# Tuning a minibinder against a bacterial putative acyl-CoA thioester hydrolase

The target is a putative acyl-CoA thioester hydrolase from bacteria.

Target sequence: MENAKTVKQSQVETRDIVHPSDVNAYNFVFGGHLTSLLDKAACIAACTHSRRKVTTVSIDNVRFFKPATVGTILTIKASVNRAFNTSMEIGVKVLGIDPQVSWQPQIICHAYMTFVALDENGRPTPIPSIIPETEDEIRRYEEAGIRREAKKKLATALENK

Starting binder sequence: SDSDDLSEEDQAKLEKEQSKVVKKQLDELKKEAGKDPKKQYKLLDKSKAEFVKKFPSKDSEDTFNNLLYKVGNQ

In silico complex, binder last:
Amino acid sequence: MENAKTVKQSQVETRDIVHPSDVNAYNFVFGGHLTSLLDKAACIAACTHSRRKVTTVSIDNVRFFKPATVGTILTIKASVNRAFNTSMEIGVKVLGIDPQVSWQPQIICHAYMTFVALDENGRPTPIPSIIPETEDEIRRYEEAGIRREAKKKLATALENK
Amino acid sequence: SDSDDLSEEDQAKLEKEQSKVVKKQLDELKKEAGKDPKKQYKLLDKSKAEFVKKFPSKDSEDTFNNLLYKVGNQ
């Protein structure tokens, strides 16, 4: 029998530091490195919620706000916005602090990622629903539904063309 | 947005033009700031403002931010 879980129960926070090998010729972190950090944190949140193996279905609405330079302290945060039947949307973001510039955290990027939970045979399996508790969690829950419907409408429109 | 109304060819032309502008801005930033993060971020803010003026749209800031990552990998 499925049990609903809170958003807080899915929360993940990891830390990293931007190394010289992570940056391009302009001393800004590679987008691929940021995407990898987003995926890892989102995967952990998805596994934590579902208690299943998961696979990434899509990375959506990636937004970059500010580059990060060598020595920037990165904080990667992820949590489940909404669970559907066998899939879930994870909200994930990267914050940065460069001690040589400011101790004020700055948003570096964020994305929404869709994961599917898999059973022992590699087939999609039902997962617990999400109970949003705060105003922000309720908003993110509702917006995840809107994003899902928009994706379905776009997919249908492209098929009919 | 004005860019959404363009043909595929005109969209590609615009993206190429925007990429050239950002590449030039990054090259100038590298010359002036080197690896000094305070100078880099200050010049970056200036470059973003200039980019938005040159290519005004709802999405200009997002376009600039995305191009920073695209151009830097070339």
């Amino acid at each position: 029998m499925e049990n609903a879980k809170t958003v807080k129960q899915s929360q993940v926070e990891t830390r990293d530091i931007v190394h010289p090998s992570d940056v391009n010729a302009y001393n800004f972190v590679f987008g691929g490195h940021l995407t990898s950090l987003l995926d890892k944190a989102a995967c952990i949140a998805a596994c934590t919620h579902s208690r299943r193996k998961v696979t990434t279905v899509s990375i959506d609405n990636v937004r970059f706000f500010k580059p990060a330079t060598v020595g920037t302290i990165l904080t990667i945060k992820a949590s489940v916005n909404r669970a559907f039947n066998t899939s879930m949307e994870i909200g994930v973001k990267v914050l940065g602090i460069d001690p040589q510039v400011s101790w004020q955290p700055q948003i570096i990027c964020h994305a929404y990622m869709t994961f599917v939970a898999l059973d022992e045979n590699g087939r999609p399996t039902p997962i617990p629903s999400i109970i949003p508790e705060t105003e922000d969690e309720i908003r993110r829950y509702e917006e995840a539904g809107i994003r899902r419907e928009a994706k379905k409408k776009l997919a249908t429109a492209l098929e009919n063309k | 947005s004005d860019s959404d109304d363009l043909s595929e060819e005109d969209q590609a032309k615009l993206e190429k033009e925007q990429s050239k502008v950002v590449k030039k801005q990054l090259d100038e930033l590298k010359k002036e700031a080197g690896k000094d993060p305070k100078k880099q971020y200050k010049l970056l803010d200036k470059s973003k403002a200039e980019f938005v003026k040159k290519f005004p749209s709802k999405d200009s800031e997002d376009t600039f931010n995305n191009l920073l990552y695209k151009v830097g990998n070339q």

All structures and binding outcomes described here come from computation, not from measurement.

## Round 1

The binder receives phenylalanine in place of Leu29 and tyrosine in place of Lys38. Leu29, in helix 1, grazes target Phe28, while Lys38, in helix 2, rests against target Val101.

The predicted binding outlook is strongly negative, and the starting design remains the parent sequence. No reliable model of the complex emerges. The two rings may be too bulky here, but their effects cannot be separated.

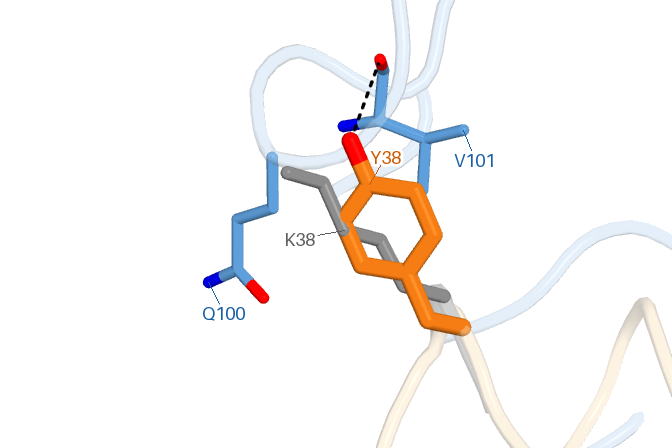
Tyrosine in place of binder Lys38, with the old side chain gray, the new one orange, and target Gln100 and Val101 blue. Throughout, dashed lines are the polar contacts of just the one model drawn; the text goes by what most predictions agree on, which may be fewer bonds.

## Round 2

This round puts threonine in place of Tyr41 and leucine in place of Gly72. In binder helix 2, Tyr41 lies against target Lys66, Pro67 and Val101 and hydrogen-bonds to the Pro67 backbone. Gly72, in helix 3, skims target Asn24 and Tyr26.

If these mutations were made, binding would probably be compromised, so neither is kept. The binder's placement becomes uncertain. Threonine may be too short to replace the ring, or leucine may crowd the target loop.

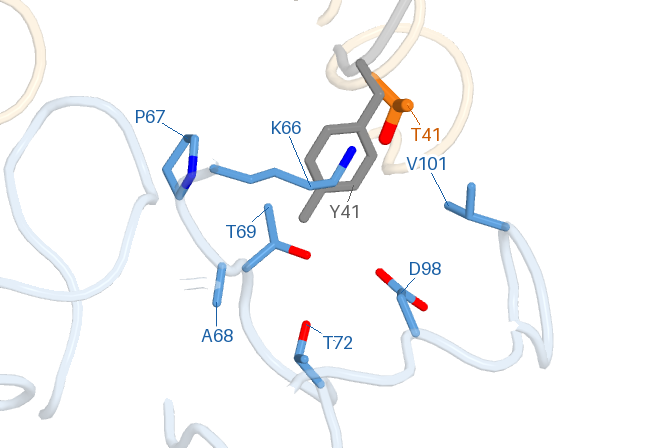
Threonine in place of binder Tyr41, near target Lys66, Pro67, Thr69 and Val101.

## Round 3

The single mutation is valine in place of Leu68, a residue of binder helix 3 that touches target Pro67.

With valine, the binder is predicted to grip the target better, and this becomes the parent sequence. Val68 meets target Phe28 instead. Binder Leu26 gives up that ring, and binder Gln40 gains a hydrogen bond to target Asn27. The shorter hydrophobic side chain may let the helices settle more comfortably against this loop.

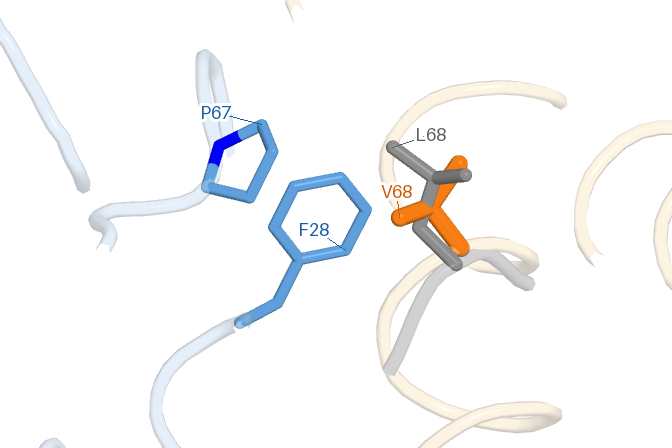
Valine in place of binder Leu68, with target Phe28 and Pro67.

## Round 4

Next come isoleucine in place of Lys30 and glutamine in place of Asn66. Lys30, in binder helix 1, leans on target Tyr26, while Asn66, in helix 3, only brushes target Val62 and Phe64.

Should both be adopted, the target is expected to be held more tightly, and they join the parent sequence. Ile30 keeps the Tyr26 contact with a wholly nonpolar side chain. Gln66 packs against target Arg63 and Phe64 and hydrogen-bonds to the Phe64 backbone, while binder Asn65 loses its hold on Phe64. Glutamine's extra reach plausibly helps, though either mutation could supply the gain.

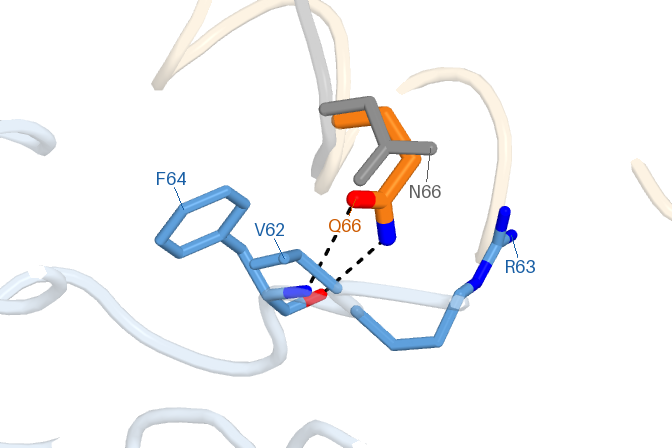
Glutamine in place of binder Asn66, beside target Val62, Arg63 and Phe64.

## Round 5

The binder takes isoleucine in place of Tyr41 and methionine in place of Asn73. Tyr41 touches target Lys66, Pro67, Thr69 and Val101 and bonds to the Pro67 backbone. Asn73, in helix 3, hydrogen-bonds to the backbone of target Gly31.

The computed outlook for binding is very poor, and the parent sequence stands. Neither new residue keeps a stable contact with the target. Both sites offer polar backbone groups, which these hydrophobic side chains are probably ill suited to engage.

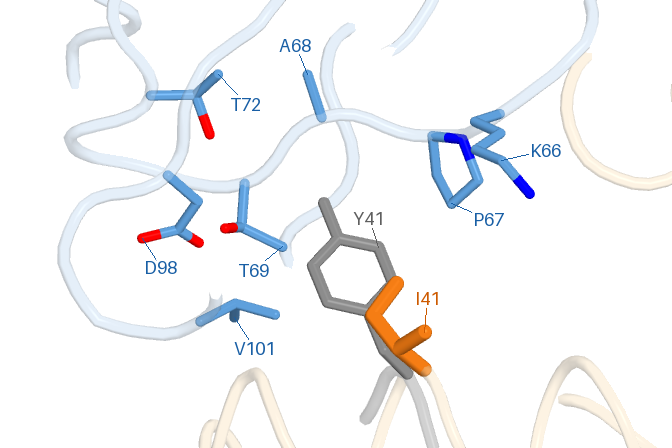
Isoleucine in place of binder Tyr41, with target Lys66, Pro67, Thr69 and Val101.

## Round 6

The mutations are serine in place of Asp36 and tyrosine in place of Gln40. Asp36 lies in a binder loop without a lasting target contact. Gln40, in helix 2, hydrogen-bonds to target Asn27 and the backbone of target Tyr26.

If this pair were introduced, binding would probably improve, and both are carried forward. Ser36 remains free of the target, while Tyr40 keeps the Tyr26 bond and trades Asn27 for packing against target Thr69. Binder Tyr41 gains a bond to the Thr69 backbone, and binder Tyr69 and Val71 reach target Phe28 and Tyr26, respectively. Binder Lys35 leaves Asn27. The new ring may help by bridging two target loops, although serine could also contribute.

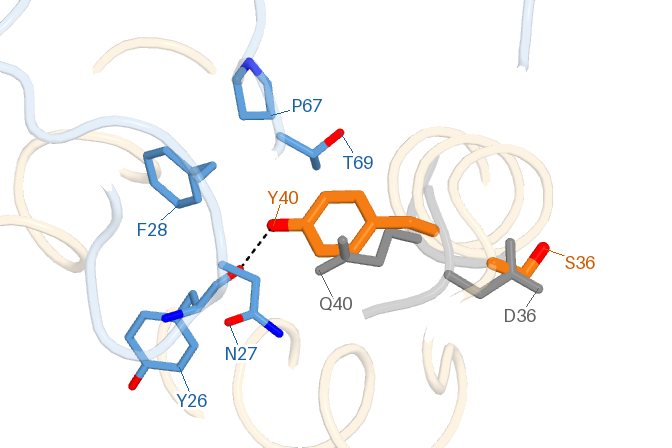
Tyrosine in place of binder Gln40 and serine in place of Asp36, with target Tyr26, Asn27 and Thr69.

## Round 7

Arginine goes in place of both Lys38 and Tyr69 of the binder. Lys38 touches target Gln100 and Val101. Tyr69, in helix 3, nestles among target Phe28, Gly31, Leu34, Phe64, Lys66 and Pro67, hydrogen-bonding to the Lys66 backbone.

With two arginines, the modelled grip is far worse, and both are dropped. Arg38 keeps Val101 and bonds to the Gln100 backbone. Arg69 bonds to the target Val29 backbone but retains only Phe28, Gly31 and Phe64. Binder Tyr41 also stops packing against Pro67, and binder Asn73 loses its Gly31 bond. Placing a charge in a largely hydrophobic pocket is a likely cost.

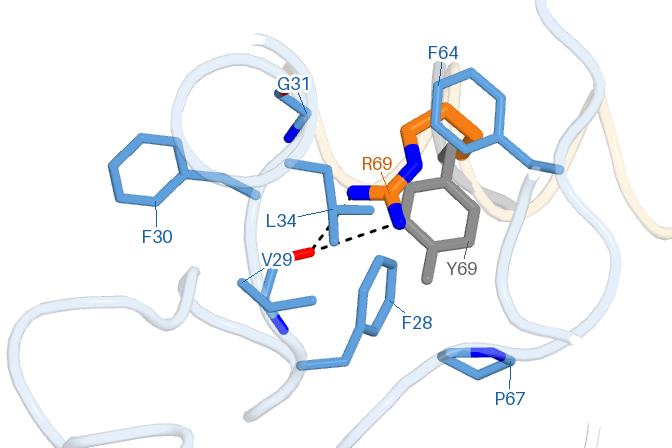
Arginine in place of binder Tyr69, among target Phe28, Val29, Gly31, Leu34 and Phe64.

## Round 8

This round tries alanine in place of Ser19, which sits in binder helix 1 and makes no persistent target contact.

Should alanine be adopted, the target will likely be held about as tightly, so the parent sequence keeps serine. Ala19 does not engage the target either. Alanine generally favors helices, but that seems to matter little here.

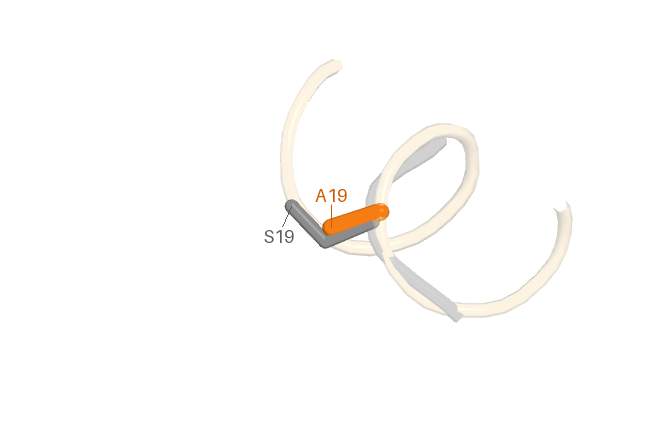
Alanine in place of binder Ser19, with no target residue near enough to draw.

## Round 9

Isoleucine is tried in place of both Leu26 and Gln66. Leu26, in binder helix 1, rests on target Tyr26. Binder Gln66 contacts target Arg63 and Phe64 and bonds to the latter's backbone.

The binding outlook is predicted to be sharply negative, and the pair is discarded. The complex cannot be modelled with confidence, so contacts offer no explanation. Isoleucine cannot make glutamine's side-chain hydrogen bond, and its branching near the backbone might disturb either helix.

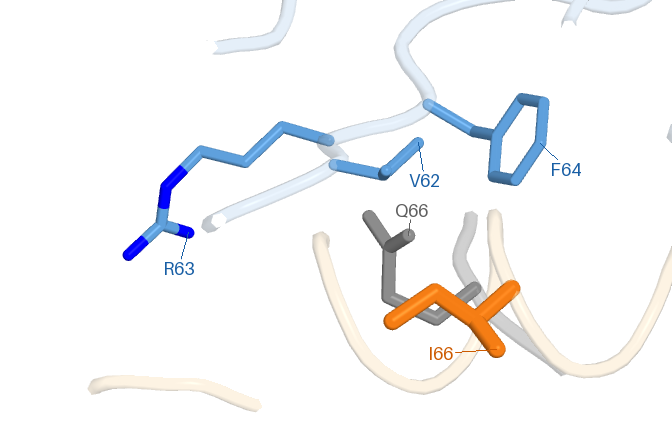
Isoleucine in place of binder Gln66, near target Val62, Arg63 and Phe64.

## Round 10

Here the binder has leucine in place of both Lys38 and Tyr69. Lys38 lies against target Gln100 and Val101, while Tyr69 fills the pocket around target Phe28, Leu34 and Phe64 and bonds to the target Lys66 backbone.

If these changes were made, binding would probably weaken, and the parent sequence is retained. Leu38 touches only Val101, and Leu69 only Phe64. Binder Val68 picks up Phe64, but binder Gln66 loses target Arg63. Hydrophobicity alone may not replace tyrosine's reach and hydroxyl group.

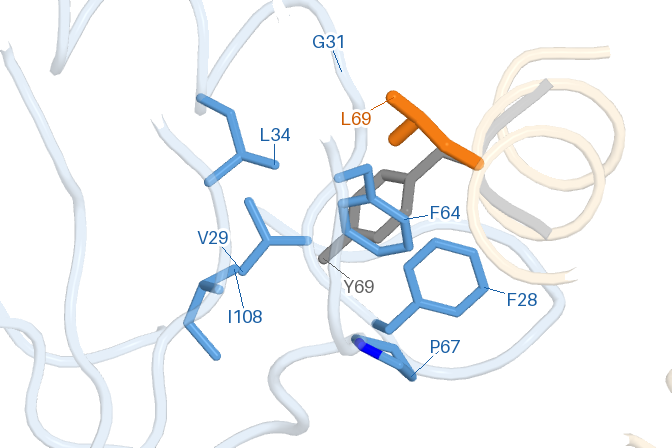
Leucine in place of binder Tyr69, with target Phe28, Leu34, Phe64 and Pro67.

## Round 11

The next pair is threonine in place of Tyr40 and isoleucine in place of Tyr69. Binder Tyr40 spans target Tyr26 and Thr69, and binder Tyr69 occupies the pocket beside target Phe64.

With these mutations, the binder is expected to grip worse, so neither stays. Thr40 touches only target Phe28, and Ile69 only Phe64. New packing appears elsewhere on target Phe28, Pro67 and Asp98, but binder Val71 leaves Tyr26, and the bonds to the target Thr69 and Gly31 backbones vanish. The scattered gains apparently cannot offset the loss of two rings and their hydrogen bonds.

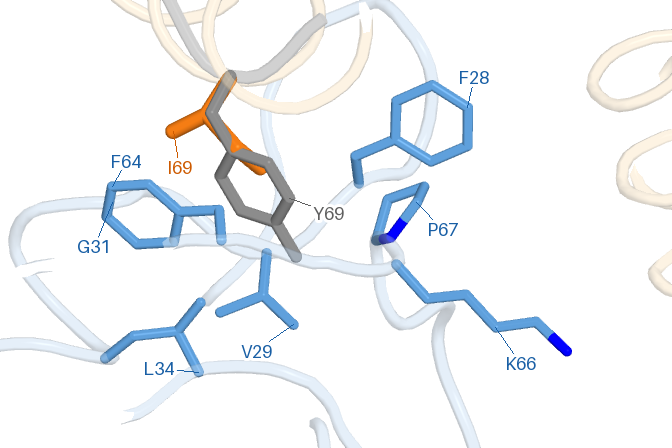
Isoleucine in place of binder Tyr69, among target Phe28, Leu34, Phe64 and Lys66.

## Round 12

The binder receives proline in place of Leu26 and arginine in place of Tyr40. Leu26 packs against target Tyr26, while Tyr40 bonds to that residue's backbone and touches target Thr69.

Should these be adopted, the target is predicted to be held far more weakly, and the parent sequence is unchanged. No dependable bound arrangement is found. Proline lacks the backbone amide hydrogen that a helix relies on and may distort helix 1, though arginine could share the blame.

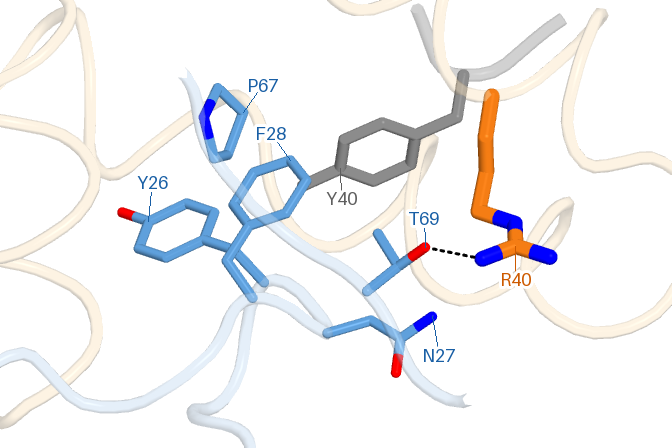
Arginine in place of binder Tyr40, near target Tyr26, Asn27, Phe28 and Thr69.

## Round 13

This round puts valine in place of Ile30 and glycine in place of Asn73. Binder Ile30 leans on target Tyr26, and binder Asn73 bonds to the target Gly31 backbone.

The binding outlook is likely neutral, and the mutations are not carried forward. Val30 touches target Tyr26 and Asn27, while Gly73 merely grazes target Asn24, Phe30 and Gly31. Either the lost hydrogen bond is worth little, or valine compensates for it.

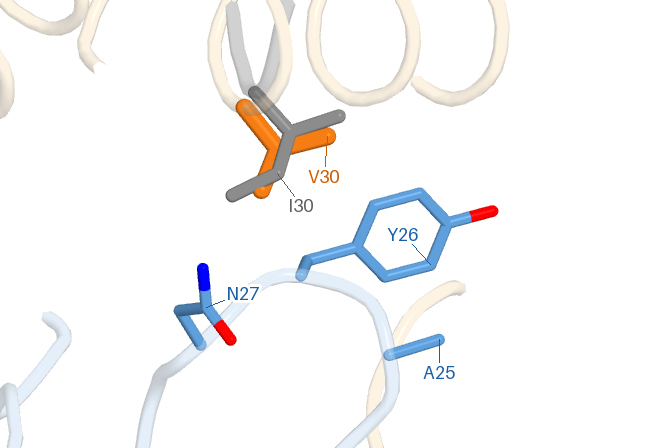
Valine in place of binder Ile30, beside target Ala25, Tyr26 and Asn27.

## Round 14

The only mutation is isoleucine in place of Tyr40, the binder residue that bonds to the target Tyr26 backbone and rests on target Thr69.

If it were made, binding would probably suffer, so tyrosine stays. Ile40 packs against target Asn27, Phe28 and Thr69 but makes no hydrogen bond. Binder Lys38 loses target Gln100, and binder Tyr69 loses target Phe28 and Gly31. This isolated change suggests that tyrosine's length and polar tip help seat the wider interface.

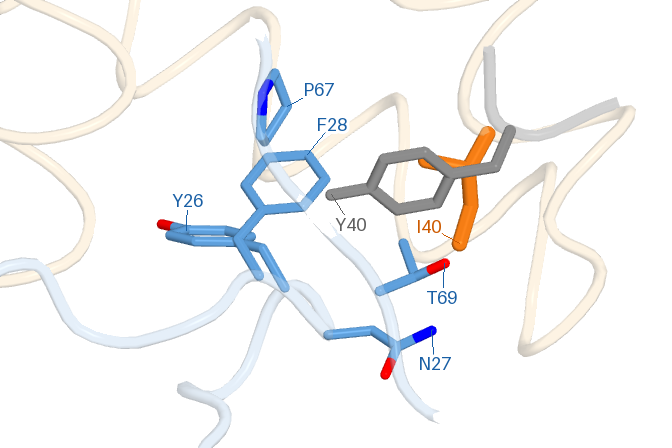
Isoleucine in place of binder Tyr40, with target Tyr26, Asn27, Phe28 and Thr69.

## Round 15

Glutamine goes in place of Asn65, which lies in binder helix 3 against target Phe65.

With glutamine, the computed grip on the target is much worse, and the parent sequence keeps asparagine. Gln65 still touches Phe65, so the contacts do not explain the drop. One extra methylene group may be hard to accommodate, a reminder that conservative mutations can have large effects.

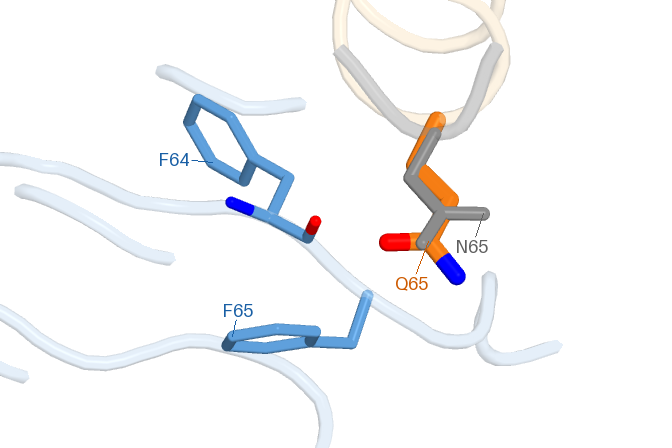
Glutamine in place of binder Asn65, beside target Phe64 and Phe65.

## Round 16

The binder takes leucine in place of Tyr40 and histidine in place of Gly72. Tyr40 links target Tyr26 and Thr69, and the backbone of Gly72 hydrogen-bonds to target Asn24.

Should both be adopted, the target will probably be held much more weakly, so they are set aside. His72 bonds to Asn24 and touches Tyr26, while Leu40 meets only target Phe28. Binder Lys38 loses target Gln100, binder Tyr41 its Thr69 bond, and binder Tyr69 its Phe28 contact. The resemblance to round 14 suggests that removing Tyr40 contributes, and histidine's bulk may add to the cost.

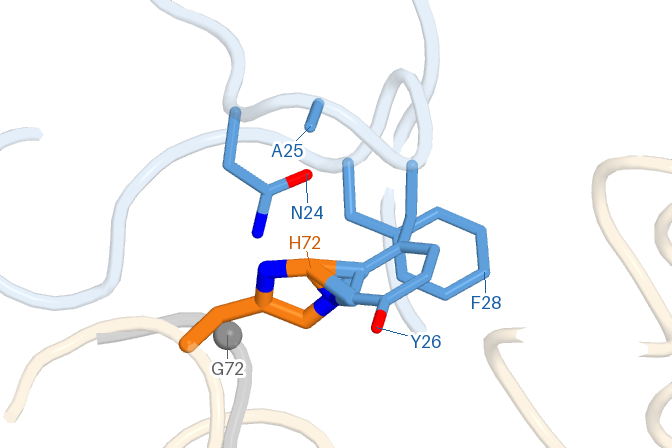
Histidine in place of binder Gly72, near target Asn24, Ala25, Tyr26 and Phe28.

## Round 17

Binder helix 1 receives glutamate in place of Lys24 and threonine in place of Asp27, while helix 3 receives isoleucine in place of Val71 and aspartate in place of Asn73. Lys24 has no regular target partner. Asp27 hydrogen-bonds to target Tyr26, Val71 packs against that residue, and Asn73 bonds to the target Gly31 backbone.

The predicted binding outlook is positive, and all four enter the parent sequence. Glu24 stays clear of the target, Thr27 hardly reaches Tyr26, and Ile71 maintains the packing there. Asp73 lies against target Phe30 and Gly31 and bonds to the backbones of Gly31 and Gly32, while binder Tyr41 loses its packing on target Pro67. A carboxylate plausibly suits the backbone amides of these helical glycines, but no mutation can be credited alone.

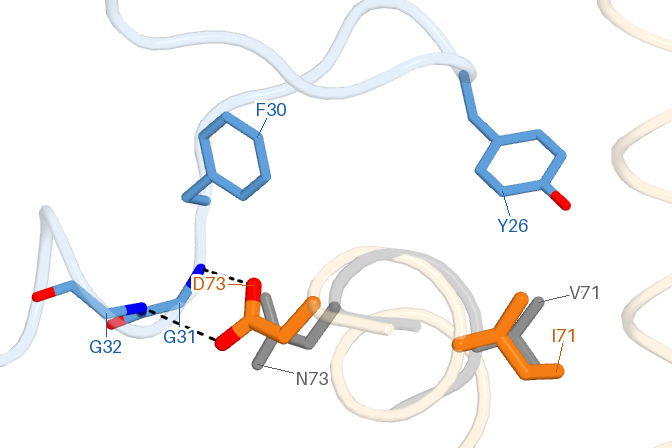
Aspartate in place of binder Asn73 and isoleucine in place of Val71, with target Tyr26, Phe30, Gly31 and Gly32.

## The resulting design

The best design is that of round 17, which also carries the mutations from rounds 3, 4 and 6. It is predicted to bind far better than the starting binder, with a confidently modelled interface.

Final binder sequence: SDSDDLSEEDQAKLEKEQSKVVKEQLTELIKEAGKSPKKYYKLLDKSKAEFVKKFPSKDSEDTFNQLVYKIGDQ

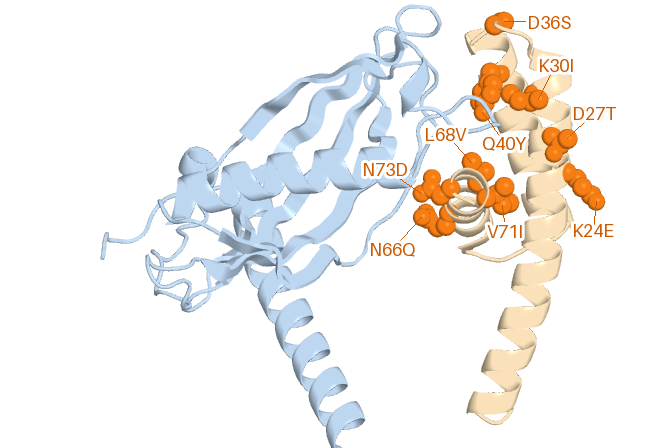
The whole final complex, with the target pale blue, the binder pale orange, and side chains that differ from the start as orange spheres.

## What this target wants from a binder

The predictions favor three binder tyrosines that combine packing with hydrogen bonds to the target backbone. Tyr40 bridges target Tyr26 and Thr69, Tyr41 bonds to target Pro67 and Thr69, and Tyr69 fills the pocket lined by target Phe28, Leu34 and Phe64. Every variant that replaces one fares worse, although only Tyr40 is replaced on its own.

Around them, the models favor aliphatic side chains against the target's rings: binder Leu26, Ile30 and Ile71 on target Tyr26, and the compact Val68 on target Phe28. Polar residues of suitable length complete helix 3. Binder Asp62 forms a salt bridge with target Arg63, while Asn65, Gln66 and Asp73 bond to the target backbone at Phe65, Phe64 and the Gly31–Gly32 pair, respectively.

The predictions argue against exchanging the tyrosines for smaller or charged residues, and against lengthening Asn65 to glutamine. On the weaker evidence of paired mutations, they also discourage proline or isoleucine at binder position 26, aromatic rings at 29 and 38, isoleucine at 66, and bulky side chains at 72.